# Changing a minibinder against a Bradyrhizobium cupredoxin-like domain-containing protein

Target, a cupredoxin-like domain-containing protein from Bradyrhizobium: MKPVISSIEIENRVIVAKYQRLMVGAKVVLVEKASDRQLPETATRVASRVPVGALRIRLPDAIKPGTYFLKAFDGHGEQAAQSVDFEIG

Starting binder: SKKYVSFNIQDRNGTTGTFTVPAENLSRKQFKQLLKQFLQENGIELPEEEFEELFEAFFEEHEEELEQ

Folding the sequences together gives this model.
Amino acid sequence: MKPVISSIEIENRVIVAKYQRLMVGAKVVLVEKASDRQLPETATRVASRVPVGALRIRLPDAIKPGTYFLKAFDGHGEQAAQSVDFEIG
Amino acid sequence: SKKYVSFNIQDRNGTTGTFTVPAENLSRKQFKQLLKQFLQENGIELPEEEFEELFEAFFEEHEEELEQ
């Protein structure tokens, strides 16, 4: 019954992430793999409880090409899930 | 420093919004009223249990932001 980010697609500079079992209030944020730097402008909160959901996260205009992943935190600030790595750019 | 705390939100229908709250002490009742108004203005409908979970998560983070 663990939360998961189950798939990642990028469409027209928008990340579409499917997820399961994220808490209402969970934060999902884009992370640069090489630096482990979270991109705070991408932070998005889940406002609905659904068995399977999707989040749409717009890429920042100035994002550097590289390897990224999404990280999810529960409503208490603990890491709850991490997506597979993917390439931007 | 900062004058506001902001929360980017998405619901199950893909409806998005940014909830922006003054970076100052607010009572739980005041914060909850602001959140309710925001959700209503943005057409985000939540069952009471989900609303309470969202409120608790946001209020806790707001309090943490004030402590910095």

All structures and outcomes here come from computational assessment of the interface, not from laboratory measurement.

## L46S

What happens when the binder's loop residue L46 becomes a small, polar serine?

Prediction: The mutant far outperforms the starting design in silico. L46 only grazes target A47 and S48, and serine makes no lasting contact, while binder A57 gains packing against target G25. Removing the leucine may let the second helix settle better. L46S is carried forward, and this mutant becomes the parent.

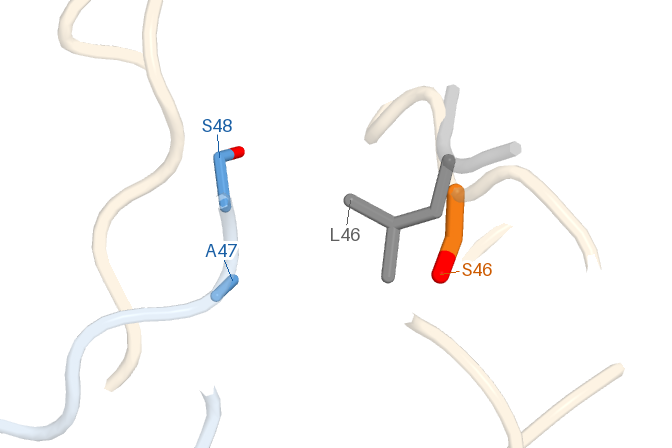
L46S beside target A47 and S48, with the old side chain gray, the new one orange and target residues blue. Here and below, any dashes link polar atoms that lie close in one sampled model; some don't hold up in repeat predictions, and the text doesn't count them.

## Q10T

How does threonine do in place of Q10, on the binder's first strand?

Prediction: The computed effect is negative. Q10 packs against target T44, L55 and R56 and hydrogen-bonds to the R56 backbone. Threonine keeps the backbone pairing with target R45 and A47 and touches T44 and V46, but seems too short to reach L55 and R56. Elsewhere, binder N8 and T16 gain contacts while A57 loses its packing. The parent keeps Q10.

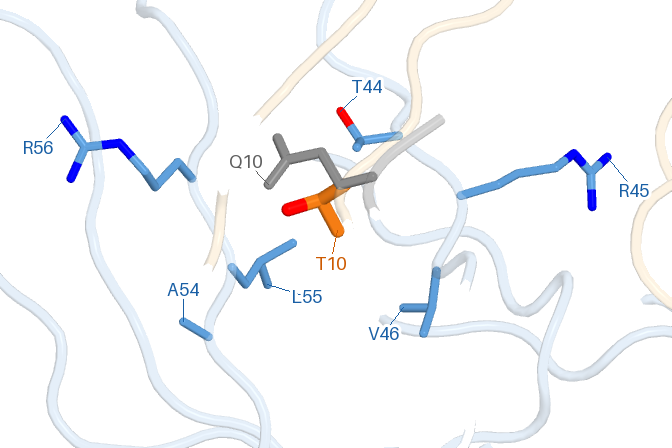
Q10T with target T44, R45, V46, L55 and R56.

## L54Y

What does tyrosine do at position 54, in the binder's second helix?

Prediction: It underperforms the parent by a wide margin in silico. L54 rests against target V24 and A47, a small nonpolar patch, whereas the mutant cannot be placed reliably on the target. The ring is probably too bulky for this space, and L54 stays.

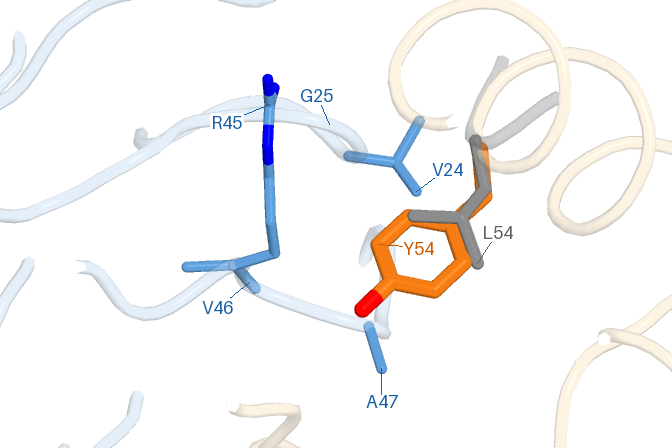
L54Y near target V24, G25 and A47.

## Q10Y

What if the binder's strand residue Q10 becomes tyrosine?

Prediction: The predicted effect is strongly negative, and the change is dropped. No dependable binding arrangement emerges. A rigid ring likely cannot copy the way glutamine lies along target L55 and R56 while offering its amide to the R56 backbone.

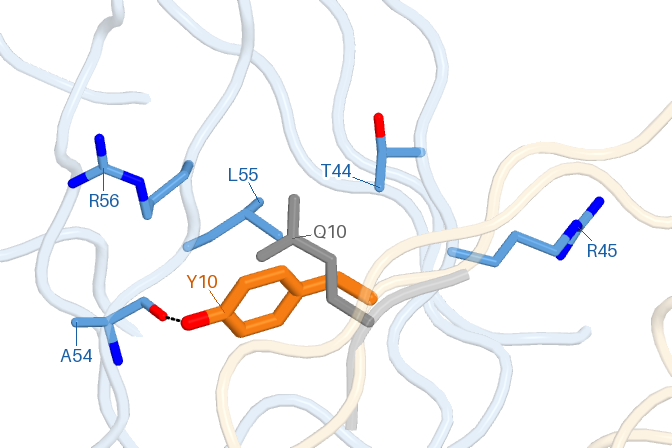
Q10Y with target T44, L55 and R56.

## S6G

Does it matter if S6, in the binder's first strand, becomes glycine?

Prediction: The mutant underperforms heavily in silico, so S6 stays. Serine has no stable target contact, so contacts do not explain why the mutant's placement becomes uncertain. Glycine's flexibility may loosen the strand that pairs with the target.

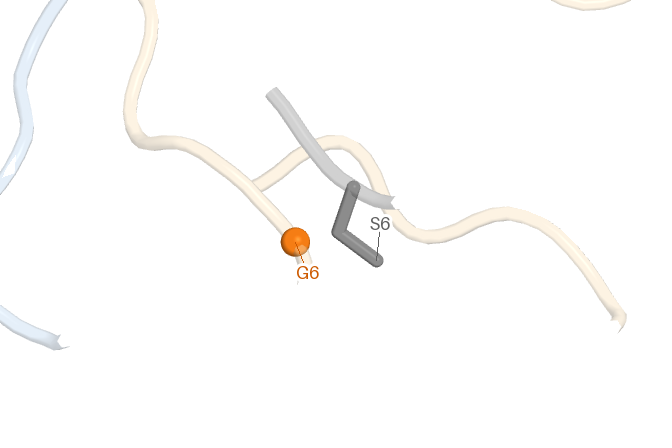
S6G, with no target residue near enough to draw.

## E50I

What follows from replacing E50, in the binder's second helix, with isoleucine?

Prediction: The computed effect is large and negative. In the parent, E50 lies against target V24, S48 and R49 and hydrogen-bonds to the R49 backbone. An isoleucine side chain cannot form that bond, which may be why no convincing complex is modelled. E50 is retained.

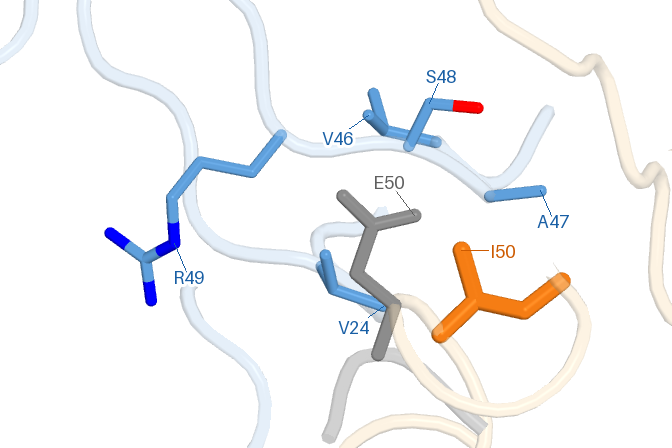
E50I laid onto the parent's pose, near target V24, S48 and R49.

## H62F

How does the binder respond to phenylalanine at H62, further along the same helix?

Prediction: This mutant underperforms in silico and is set aside. Neither histidine nor the more hydrophobic phenylalanine touches the target consistently, so the contacts leave the result unexplained.

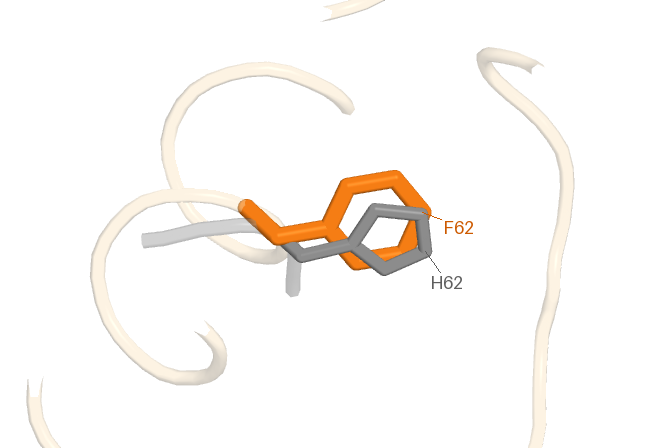
H62F, with no target residue within drawing range.

## E50L

What about leucine at the binder's helix position 50?

Prediction: It falls far below the parent in silico and is not kept. The mutant has no well-defined position on the target. Leucine suits helices better than isoleucine does, so the likelier problem for both is losing glutamate's charge and its hydrogen bond at target R49.

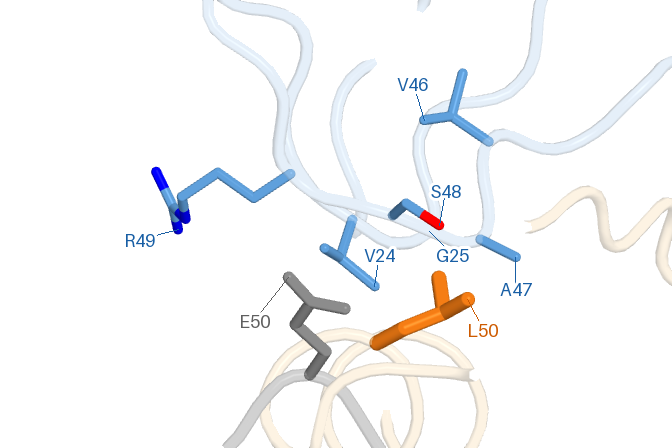
E50L overlaid on the parent's pose, with target V24, S48 and R49.

## Q10D

What is the effect of an acidic aspartate at the binder's strand position 10?

Prediction: The predicted effect is sharply negative, so glutamine stays. The model finds no trustworthy fit. Aspartate is shorter than glutamine and lacks its hydrogen-bond donor, which suggests that polarity alone cannot sustain the contacts with target L55 and R56.

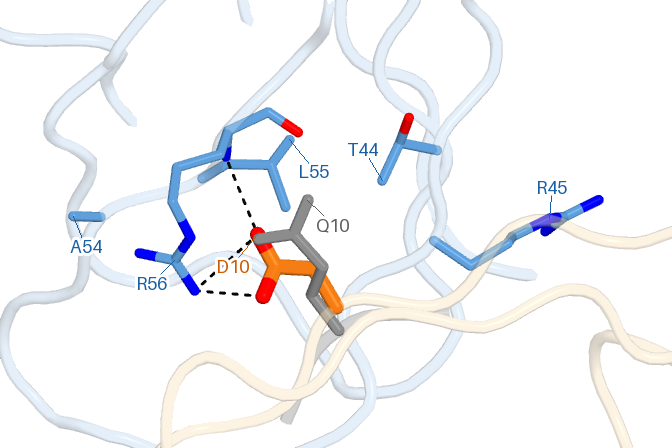
Q10D among target T44, R45, L55 and R56.

## R12L

How does leucine compare with R12, in the loop after the binder's first strand?

Prediction: Leucine greatly underperforms arginine in silico. Both pack against target S48 and V50, but the backbone hydrogen bond to S48 disappears in the mutant. Arginine may help hold the binder loop in the shape that this bond needs. The parent keeps R12.

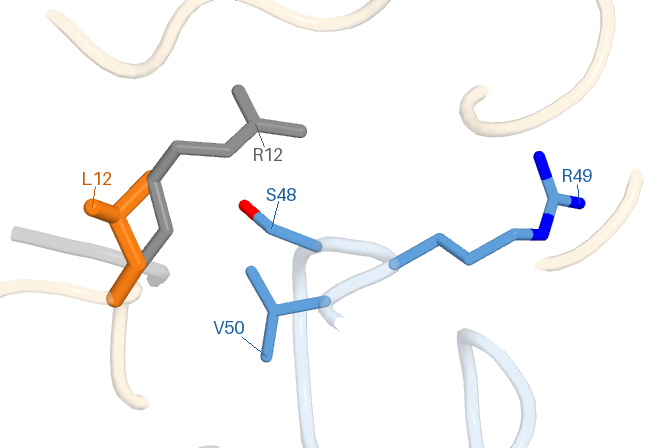
R12L beside target S48, R49 and V50.

## E53I

What happens when E53, in the binder's second helix, becomes isoleucine?

Prediction: A large negative effect is predicted, and E53 remains. The glutamate touches target V24 and forms a salt bridge with R49, while the mutant's docking is unresolved. Isoleucine could suit the valine but cannot pair with a positive charge, so the salt bridge appears important.

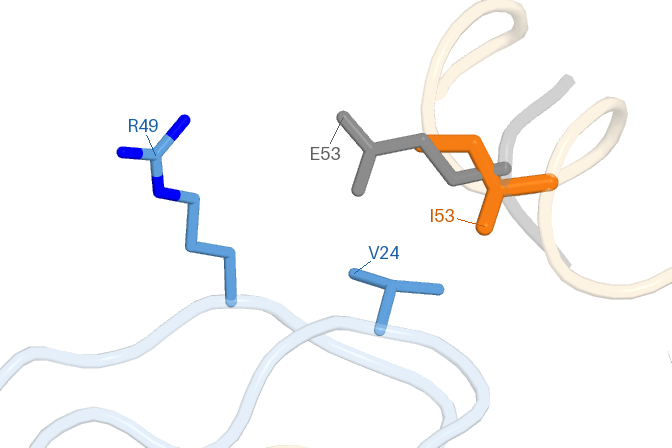
E53I with target V24 and R49.

## Q10L

How does leucine fare at the binder's strand position 10?

Prediction: The mutant underperforms severely in silico and is discarded. It yields no reliable complex. Leucine is close to glutamine in size, but its side chain cannot hydrogen-bond to the backbone of target R56. Together with threonine, tyrosine and aspartate, it suggests that this site needs both glutamine's reach and its amide.

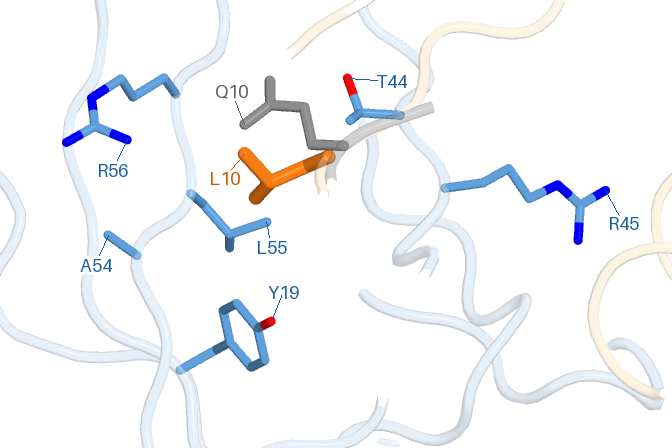
Q10L near target Y19, T44, L55 and R56.

## D11S

What does serine do in place of D11, on the binder's first strand?

Prediction: The computed effect is negative, so D11 stays. Either residue only brushes target A47 and S48, and the contacts offer no explanation. The aspartate's charge or its influence on the adjoining binder loop might matter.

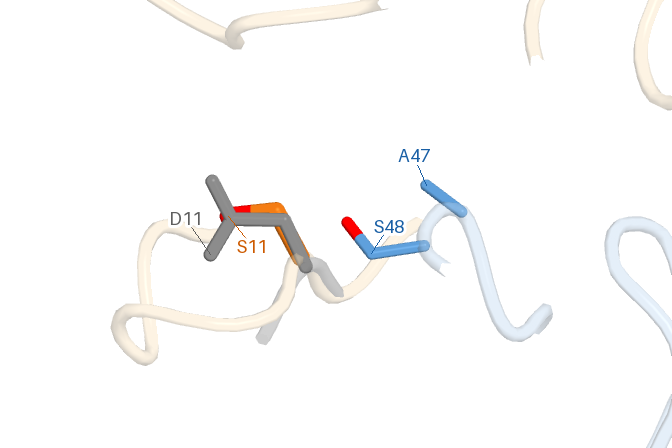
D11S next to target A47 and S48.

## I9Q

What if the binder's strand residue I9 becomes a polar glutamine?

Prediction: In silico, the mutant does far worse than the parent, which keeps I9. Isoleucine makes nonpolar contact with target A47, and with glutamine the binder's placement is in doubt. A branched hydrophobic residue may support both the strand and the binder's core.

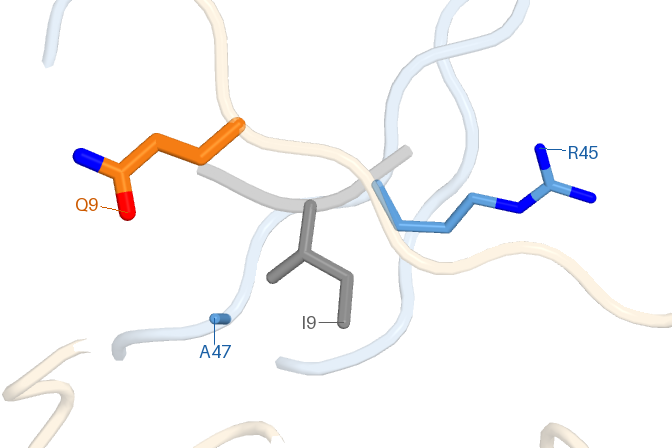
I9Q superimposed on the parent's pose, with target R45 and A47.

## E50G

What comes of removing the side chain at the binder's helix position 50?

Prediction: The predicted effect is strongly negative, and the parent is unchanged. The mutant finds no clear seat on the target. Like isoleucine and leucine, glycine lacks the carboxylate that can bond to the backbone of target R49, and it may also weaken the helix.

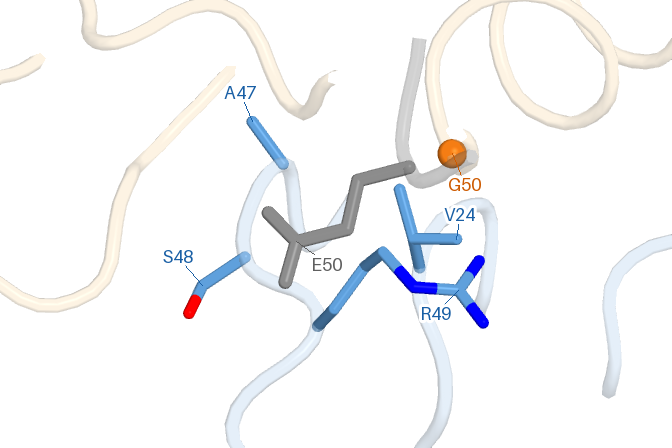
E50G with target V24, A47, S48 and R49.

## L54F

How does phenylalanine do at the binder's helix position 54?

Prediction: It underperforms by a large margin in silico, so leucine stays. Where L54 fits against target V24 and A47, phenylalanine gives no credible arrangement. Since tyrosine behaves alike, the bulk of the ring is a likelier cause than tyrosine's hydroxyl.

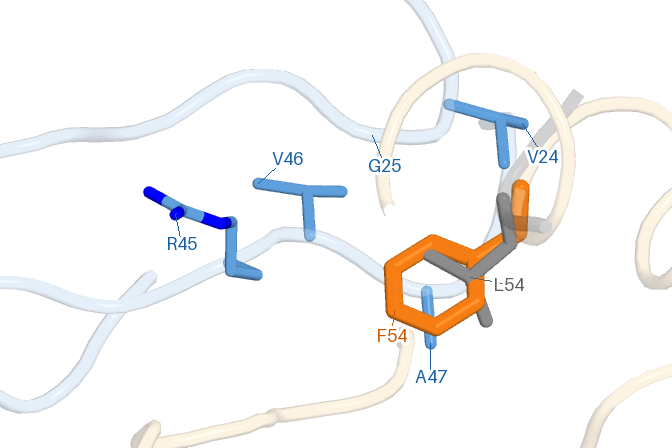
L54F near target V24, G25 and A47.

## F58V

What happens when F58, in the binder's second helix, becomes valine?

Prediction: The mutant far outperforms the parent in silico. F58 packs against target R45, which valine hardly reaches. Binder N8 gains packing with target T44 and a hydrogen bond to the E41 backbone, and binder E61 gains a salt bridge with target K27. Binder I9, Q10 and L54 lose their packing with target A47, T44 and V24, respectively. The smaller side chain may let the binder shift toward a better polar fit. F58V is carried forward.

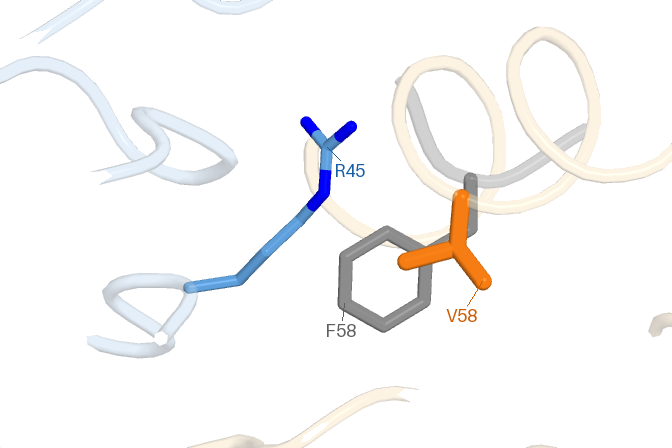
F58V beside target R45.

## The resulting design: L46S/F58V

The best design overall is L46S/F58V: SKKYVSFNIQDRNGTTGTFTVPAENLSRKQFKQLLKQFLQENGIESPEEEFEELFEAVFEEHEEELEQ

It far outperforms the starting design in silico, and its interface is predicted with confidence.

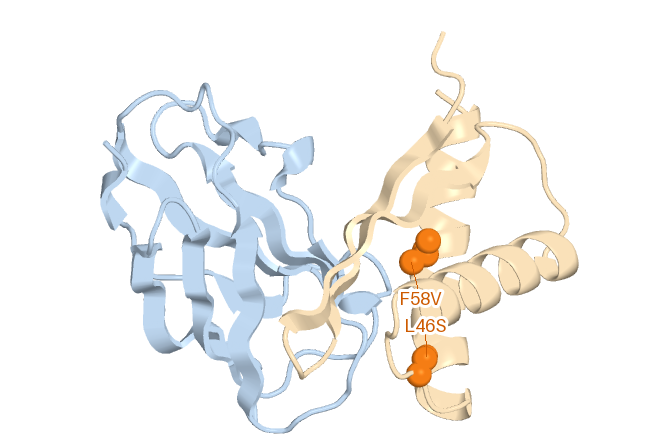
The whole complex, with the target pale blue, the binder pale orange and the L46S/F58V side chains as orange spheres.

## What this target wants from a binder

The predictions favor a binder strand that pairs with the target backbone at R45 and A47, through binder N8 and Q10. N8 also hydrogen-bonds to the backbone of target E41 and A43. Position 10 favors glutamine, whose long amide side chain reaches target L55 and R56. In the following loop, binder R12 lies against target S48 and V50.

On the binder's second helix, the models favor glutamates facing basic target residues: E50 bonds to the backbone of target R49, E53 pairs with that residue's charge, and E61 pairs with target K27 and R45. The binder's small A57 fits against target G25 and G75. Binder N8, A57 and E61 are never varied, so their roles rest on modelled contacts alone.

At the margins of the interface, the predictions favor the smaller serine at binder position 46 and valine at 58. They argue against aromatic rings at 54, nonpolar replacements at 10, 12, 50 and 53, shorter polar residues at 10, glutamine at 9, and glycine at 6 or 50. D11S and H62F are also disfavored, although those binder positions make little or no contact with the target.